# Recognition of a type 11 methyltransferase by a helical minibinder

The target is a type 11 methyltransferase from Mycoplasmatota, or possibly one domain of it. The site considered here is largely helical, combining nonpolar residues such as I19, P27, F82, L86 and I87 with charged ones such as E16, E20, K79 and E91.

Target sequence: MSKDLNKIFNKVYDTEEAIEIYANSLPRVGLWNSERILINKYKEGKKVFLDLGTGIGRIPFNLENFGFEKIYANDLCEKFIFIAELINRQEKRDDITFLHLDSAKLTTEIKEGSVDFAFYSFNGIMCVPTEEKRIKILREIYKVLSPNGIAIITAANRDSSEKIKKFFIEEQAKWNNNQNNRTLEKFGDTTYKFDNVDGFIRYTSISEMKQFISNTDFKIIEYISRDELADEDEVVKEFGNNTTFWVLKK

The binder has 63 residues and three helices.

Starting sequence: MLSREQVFATLMIMYVFYSEKGYSLDEIEEKLERFVDRNSDDEERREEYLSLIEEVFEILSSR

Predicted complex (target, then binder):
């Protein structure tokens, strides 16, 4: 999950000023307008919420008036969970449980069938480098969901703009000639450098997402691009460029 | 104007980002101090925010 945050701002966070802008914006930016719309649309009758890849708790801390009785929020980054718990000592939200927990291992800490609404924003599942682990995560989400539960996940769409399309036309040529980065598993996988650390994100087509989801018994209710769903502050547009929301039902 | 709680959260996030990029503790402290200098309206506020940096290091450097 921490890789997802770094990836989204990779080009912006090469400088000290860029890191400051990002870090300063997180406490001020609550739910994206698009996120608020989708959570409100599907929240009826839902009591237990799971925020996957919560970071320092952006989503859980902004759900106070949504009617959820219990909120689980996991992240792989221990320091982010520690920060989230420190913030919660001030916020006094007894309804939120923060978990230092790999999304591929949800059932080790969350009872199967106990979550009504799972939310995985920021393209977090697509920051996982292997399809095998991405599928495992999606199956873990399915297991923890109650019957008729809702999961919303996000993915970067490689067909979303002419600039992204052009990049992937050039990448396809490399893949066809075995001139691509050979550590990557499949077309659509990309890396980027952030100082001394390599980051990963996968861009998908709509058909690839449908195939990915077909590894589970989830039903696809709808999918919609962030740009079509809502207008956002400029900072969110930079984070959510090319993002598509996928609404899934158990 | 940022609240004390917002400044504290921002400093913790900055610490984590700089730490993951491999900066030394001294370098991180300097970067956090520059943030405080740019975001303090007066000396009282600056002193308050500088004390938050010390608190951040006590909390996060032990993790």
């Amino acid at each position: 999950m921490s890789k997802d945050l770094n990836k989204i701002f990779n080009k912006v966070y090469d400088t000290e000023e860029a890191i400051e802008i990002y870090a300063n914006s997180l406490p001020r930016v609550g739910l994206w307008n698009s996120e608020r719309i989708l959570i409100n649309k599907y929240k009826e009758g839902k009591k237990v919420f799971l925020d996957l890849g919560t970071g320092i708790g952006r989503i859980p801390f902004n759900l106070e008036n949504f009617g959820f009785e219990k909120i689980y929020a996991n992240d792989l980054c221990e320091k982010f969970i520690f920060i989230a718990e420190l913030i919660n000592r001030q916020e006094k939200r007894d309804d939120i449980t923060f978990l230092h927990l790999d999304s591929a291992k949800l059932t080790t800490e969350i009872k199967e069938g106990s979550v009504d609404f799972a939310f995985y924003s920021f393209n977090g599942i697509m920051c996982v480098p292997t399809e095998e682990k991405r599928i495992k995560i999606l199956r873990e989400i399915y297991k923890v969901l109650s019957p008729n539960g809702i999961a919303i996940i996000t993915a970067a769409n490689r067909d979303s703009s002419e600039k992204i399309k052009k990049f992937f036309i050039e990448e396809q040529a490399k893949w066809n000639n075995n001139q691509n980065n050979r550590t990557l598993e499949k077309f659509g996988d990309t890396t980027y450098k952030f100082d001394n650390v390599d980051g990963f994100i996968r861009y998908t087509s709509i058909s690839e997402m449908k195939q990915f989801i077909s590894n589970t018994d989830f039903k696809i209710i709808e999918y919609i691009s962030r740009d079509e769903l809502a207008d956002e502050d400029e900072v969110v547009k930079e984070f959510g460029n090319n993002t598509t929301f996928w609404v899934l039902k158990k | 104007m940022l609240s004390r709680e917002q400044v504290f959260a921002t400093l913790m996030i900055m610490y984590v980002f700089y730490s993951e990029k491999g900066y030394s503790l001294d370098e991180i402290e300097e970067k956090l101090e520059r943030f405080v200098d740019r975001n303090s309206d007066d000396e009282e506020r600056r002193e308050e925010y500088l004390s938050l940096i010390e608190e951040v290091f006590e909390i996060l450097s032990s993790r």

All structures and binding outcomes here are computed predictions, not experimental measurements. Each variant is compared with the parent sequence, meaning the best design up to that point. Residues belong to the binder unless assigned to the target.

## 1. Y18F

Y18F removes a hydroxyl from helix 1. The starting design has no reliable placement on the target, so the tyrosine's partners are unknown. Predicted affinity is essentially unchanged. The variant's placement is also uncertain, and the parent sequence stays.

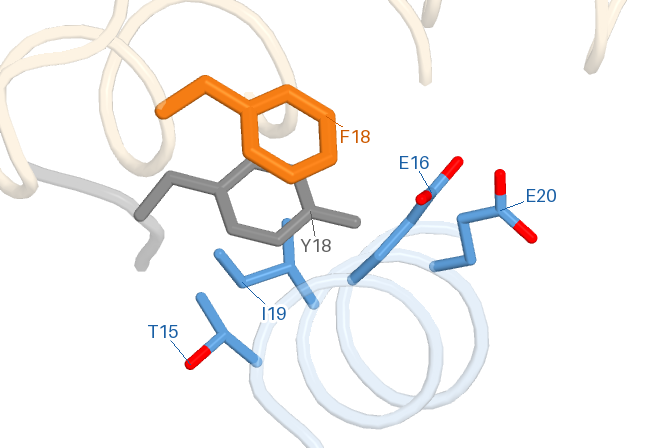
Y18F near target T15, E16, I19 and E20, with the old side chain gray, the new one orange and target residues blue. Throughout, dashed lines are the polar contacts of just the one model drawn; the text goes by what most predictions agree on, which may be fewer bonds.

## 2. Y18L, F35Y, I59W and R63N

These substitutions span helix 1 (Y18L), helix 2 (F35Y), helix 3 (I59W) and the chain's end (R63N), where no contacts are established. By the model, the variant is about as likely to bind as before. It finds no convincing orientation either and is set aside.

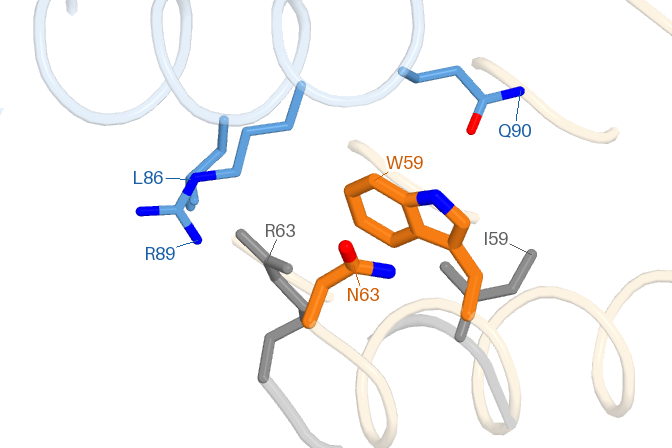
I59W and R63N near target L86, R89 and Q90, with the old binder superimposed on the new pose.

## 3. V16I

V16I slightly enlarges a helix 1 side chain whose partners are undefined. The modelled interaction holds level. The added carbon does not settle the binder's position, and valine remains.

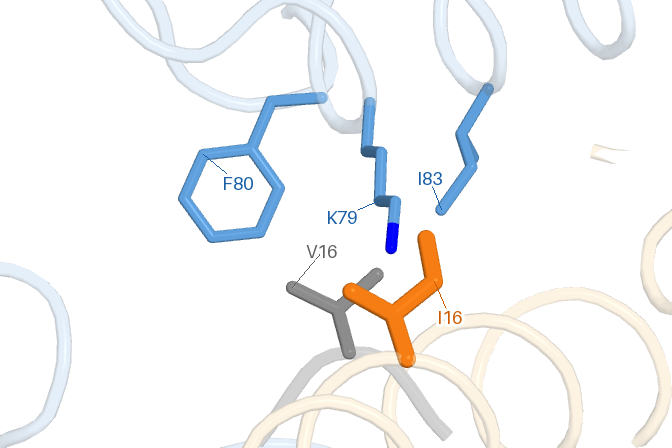
V16I near target K79, F80 and I83.

## 4. S19N, K31L, F35M and R38K

S19N lies in helix 1, and K31L, F35M and R38K in helix 2. None of the original residues has a dependable contact. Predicted affinity stays about the same.

Contacts do emerge: L31 rests against target E16, M35 grazes target E20 and N24, and K38 forms a salt bridge with target E20. N19 has no consistent partner. These contacts bring no evident advantage, and the substitutions are dropped.

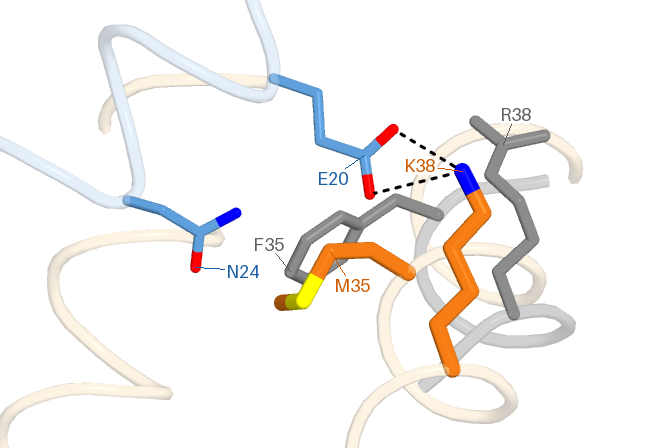
F35M and R38K beside target E20 and N24.

## 5. M12L

M12L exchanges a flexible helix 1 methionine, with no assignable contacts, for branched leucine. Predicted affinity rises.

L12 lies against target L86 and I87. Leucine suits a helix and has less conformational freedom to lose than methionine, which may help it seat on this nonpolar patch. The variant becomes the parent sequence.

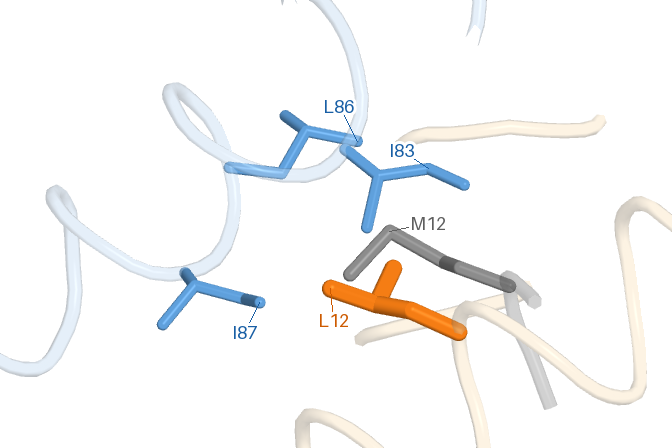
M12L beside target I83, L86 and I87.

## 6. E5K and A9R

Both substitutions place positive charge on helix 1. In the parent sequence, E5 brushes target E91, while A9 contacts target P27 and I87. The modelled interaction gets stronger.

K5 packs against target E91, and R9 forms a salt bridge with it while retaining alanine's contacts. Replacing like-charge repulsion with attraction probably outweighs the loss of contacts between V16 and target K79 and between R63 and target F82. Both substitutions are kept, though their contributions cannot be separated.

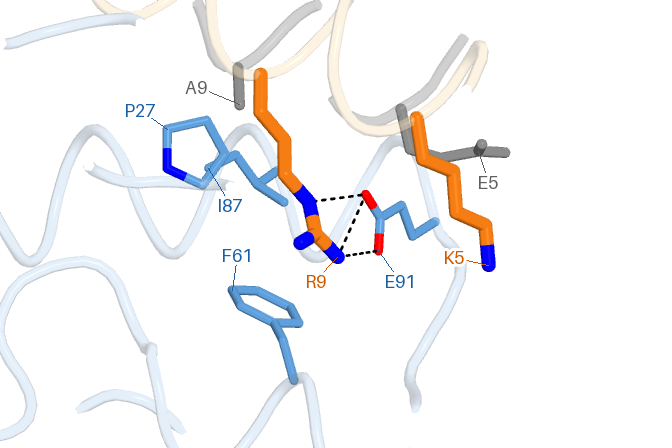
A9R and E5K with target P27, F61, I87 and E91.

## 7. K5L and R9K

K5L removes a charge beside target E91. R9K shortens the residue that pairs with that glutamate and touches target P27 and I87. The variant is less likely to bind, by the model.

The packing survives, but the salt bridge disappears. Lysine may lack the reach or geometry of arginine's guanidinium group, although the lost charge at position 5 could also contribute. K5 and R9 are retained.

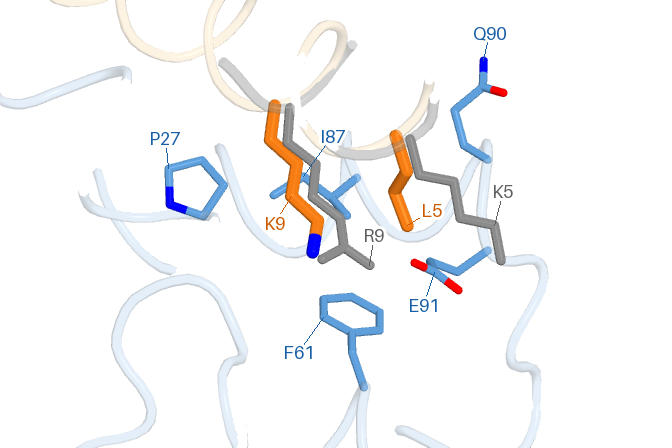
R9K and K5L with target P27, F61, I87, Q90 and E91.

## 8. F17E

F17E puts a carboxylate in place of a helix 1 aromatic ring that contacts target F9 and I19. Predicted affinity rises sharply.

E17 packs against target I19 and Y22 and forms a salt bridge with target K79. Elsewhere, V16 regains target K79 and I59 reaches target R89. Glutamate seems to suit this mixed surface because its methylene groups supply packing while its tip meets a positive charge. E17 joins the parent sequence.

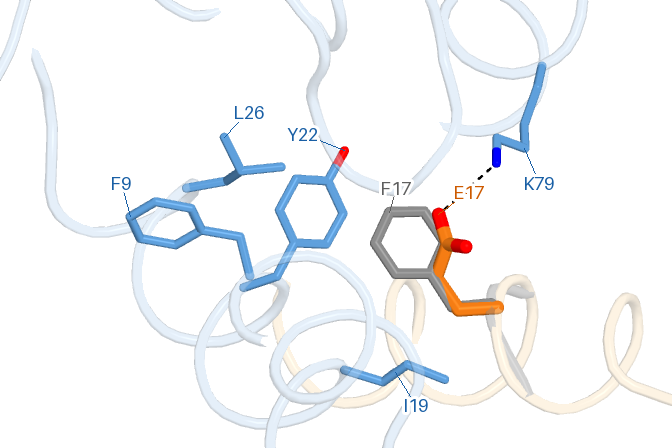
F17E among target F9, I19, Y22, L26 and K79.

## 9. Y49F

Y49F removes a hydroxyl from a helix 3 residue that has no persistent contact with the target. The modelled interaction gets weaker.

F49 also stays clear of the target, yet T10 loses its hydrogen bond to target N24 and I59 leaves target R89. An effect through the binder's own fold is possible, but the contacts do not establish a cause. Tyrosine stays.

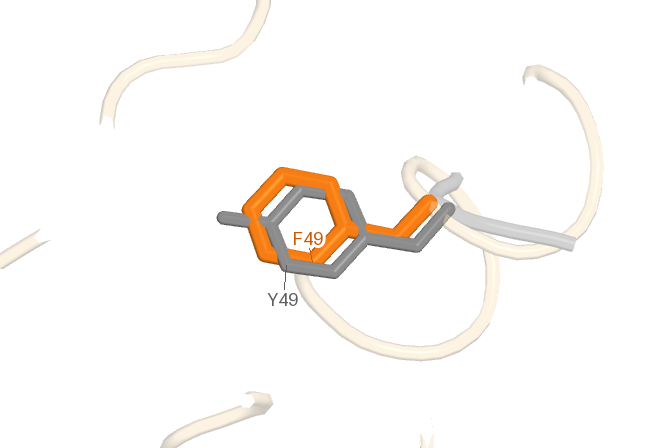
Y49F, with no target residue close enough to be drawn.

## 10. Y18F, E47Q, L60M and R63A

In helix 1, Y18 contacts target E16 and I19 and hydrogen-bonds to the former's backbone. In helix 3, E47 has no regular partner, and L60 touches target F82 and L86. The terminal R63 lies against target F82. With all four substitutions, the variant is more likely to bind, by the model.

F18 keeps the packing without the hydrogen bond, and Q47 remains out of contact. M60 touches only target F82, while A63 meets both target F82 and L86. A small nonpolar terminus may suit that patch, but no substitution can be credited individually. Y18F alone made no difference in variant 1, though that design lacked a defined pose. All four are carried forward.

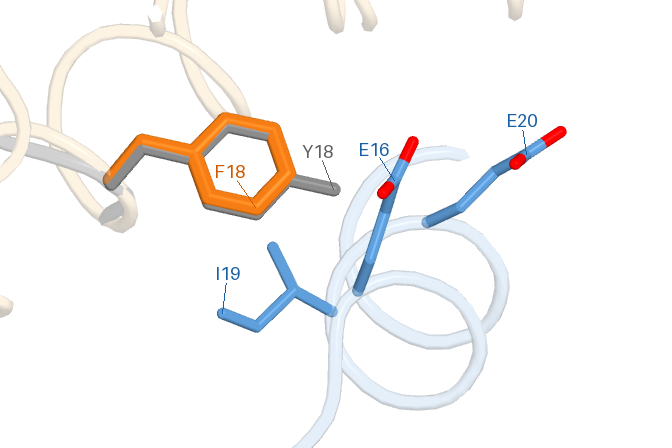
Y18F beside target E16, I19 and E20.

## 11. E17L

E17L places a nonpolar residue where glutamate contacts target I19 and Y22 and pairs with target K79. Predicted affinity falls.

Leucine keeps the packing but cannot form the salt bridge. L12 and M60 gain contacts with target I87 and L86 respectively, while I13 loses target Y22 and P27, and V16 loses target K79. Since both phenylalanine and leucine fare worse than glutamate, charge is the likely advantage here. E17 remains.

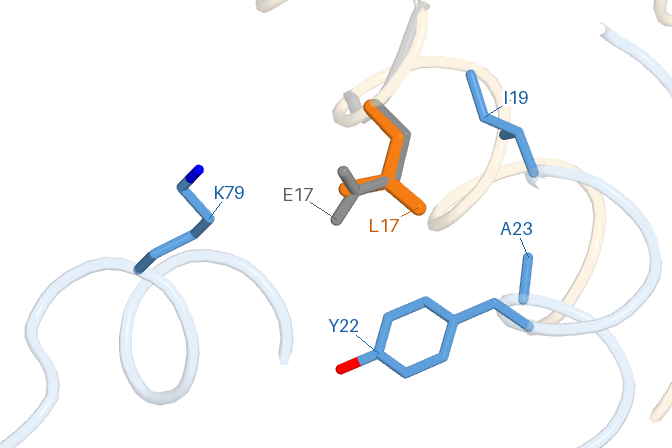
E17L with target I19, Y22, A23 and K79.

## 12. L12E

L12E introduces a charge where leucine rests on target L86. The modelled interaction gets much weaker.

E12 still touches target L86 and adds a hydrogen bond to target Q90, and new contacts appear at K5, V16 and E17. However, R9 leaves target F61, and hydrogen bonds from T10 to target N24 and from E55 to target Q90 vanish. Unlike E17, this glutamate finds no positive partner, so stripping water from it probably costs more than the new contacts repay. Leucine is kept.

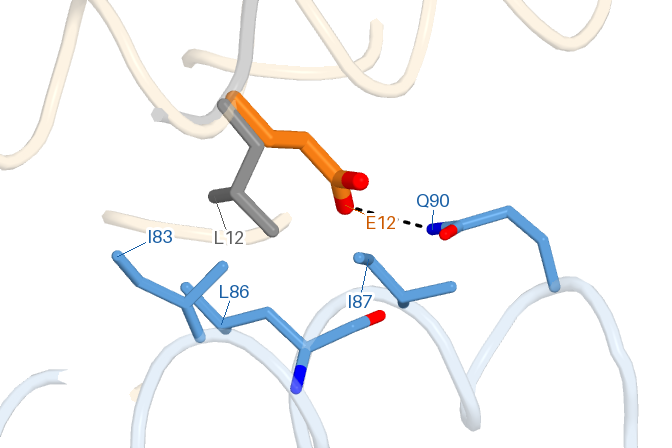
L12E with target I83, L86, I87 and Q90.

## 13. Q6F and I59T

Q6F enlarges a helix 1 residue touching target P27. I59T puts a smaller, polar residue in helix 3, where isoleucine contacts target L86, R89 and Q90. By the model, binding becomes less likely.

F6 still meets target P27, but T59 reaches only target L86. Reduced packing at position 59 is a plausible cause, although this pair does not isolate it. Neither substitution is adopted.

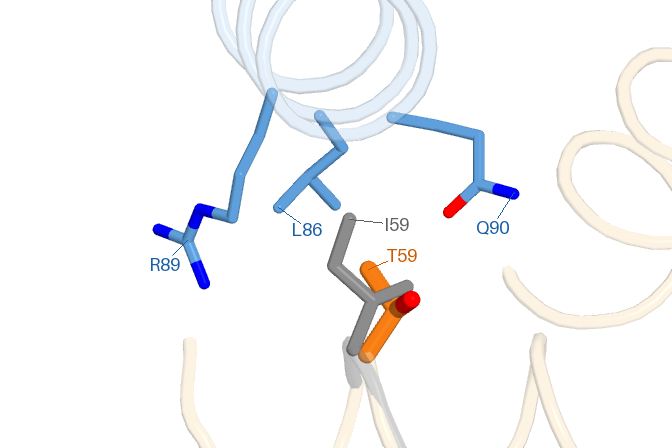
I59T beside target L86, R89 and Q90.

## 14. I13V

I13V trims a helix 1 side chain nestled among target Y22, A23, L26, P27 and I56. Predicted affinity barely moves.

V13 retains only target A23 and L26, while L12 picks up target I83. The pocket apparently tolerates a slightly smaller nonpolar occupant. With no clear gain, the parent sequence keeps I13.

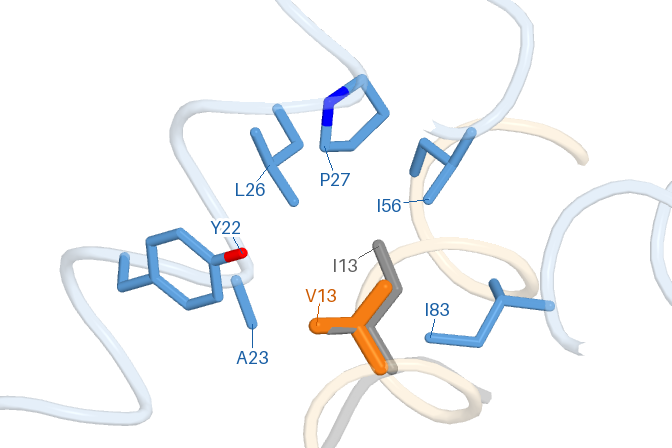
I13V among target Y22, A23, L26, P27, I56 and I83.

## 15. F8Y, I13K, M14K and I59L

F8Y adds a hydroxyl to a ring touching target Q90. I13K introduces charge into the pocket just described, and M14K does so beside target E20. I59L reshapes the contact with target L86, R89 and Q90. Predicted affinity falls steeply.

The model can no longer place the binder reliably. Burying lysine at position 13 is a reasonable suspect, but any of the four substitutions could contribute. All are discarded.

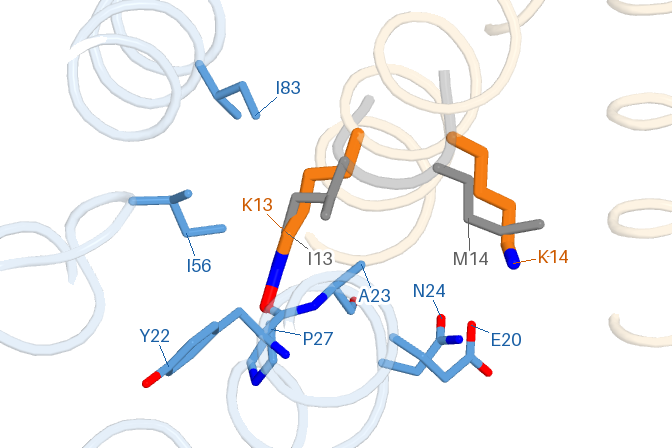
I13K and M14K with target E20, Y22, A23, N24, P27, I56 and I83.

## 16. R4A and Q6F

In helix 1, R4A shortens a residue with no lasting target contact, and Q6F again replaces the glutamine against target P27. The modelled interaction is about as strong as before.

A4 makes no steady contact, and F6 keeps target P27. T10 gains a hydrogen bond to target R28, while R9 loses target F61 and I13 loses target L26. The apparent tolerance of F6 points further toward I59T as the liability in variant 13. The parent sequence is unchanged.

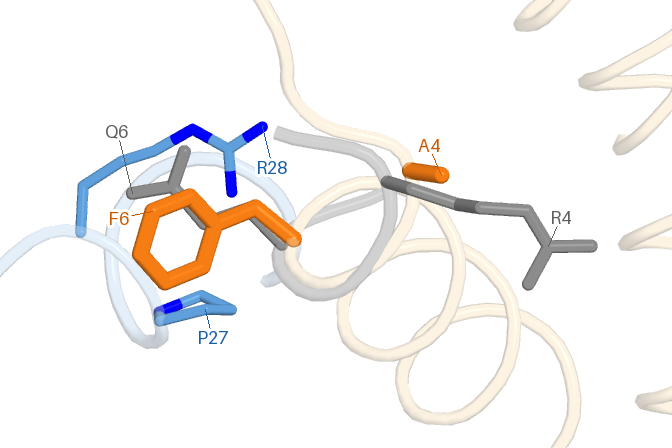
Q6F and R4A with target P27 and R28.

## The resulting design

Variant 10 is the best overall, carrying E5K, A9R, M12L, F17E, Y18F, E47Q, L60M and R63A. Its modelled interface is well defined, and it is predicted to be far more likely to bind than the starting design.

Final sequence: MLSRKQVFRTLLIMYVEFSEKGYSLDEIEEKLERFVDRNSDDEERRQEYLSLIEEVFEIMSSA

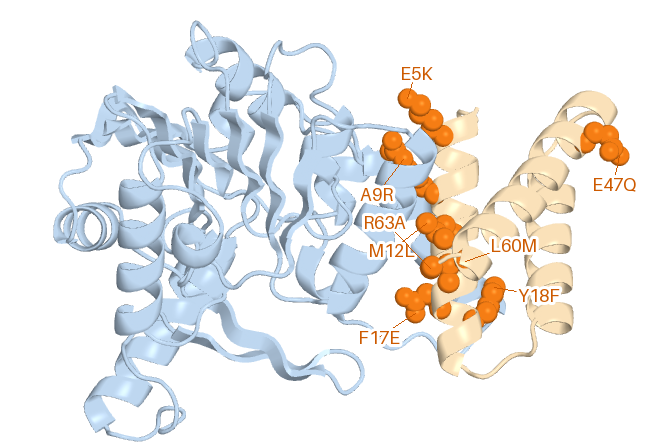
The final complex, with the target pale blue, the binder pale orange and side chains that differ from the start as orange spheres.

## What the target asks of a binder

The predictions favor an interface carried by helix 1, with a nonpolar center flanked by complementary charges. Position 12 does best with leucine against target L86, and position 13 accepts isoleucine or valine near target A23 and L26. At one end, arginine at 9, tested together with lysine at 5, complements target E91. At the other, glutamate at 17 pairs with target K79.

The other helices extend this surface. In helix 2, K31, R34 and R38 form salt bridges with target E16 and E20, although their individual value is untested. Near the C-terminus, the predictions favor nonpolar residues at 59, 60 and 63 over target F82 and L86, with evidence only from combined substitutions.

The model disfavors glutamate at 12, phenylalanine or leucine at 17, and removal of the Y49 hydroxyl. Less certainly, it argues against lysine at 9 or 13 and threonine at 59.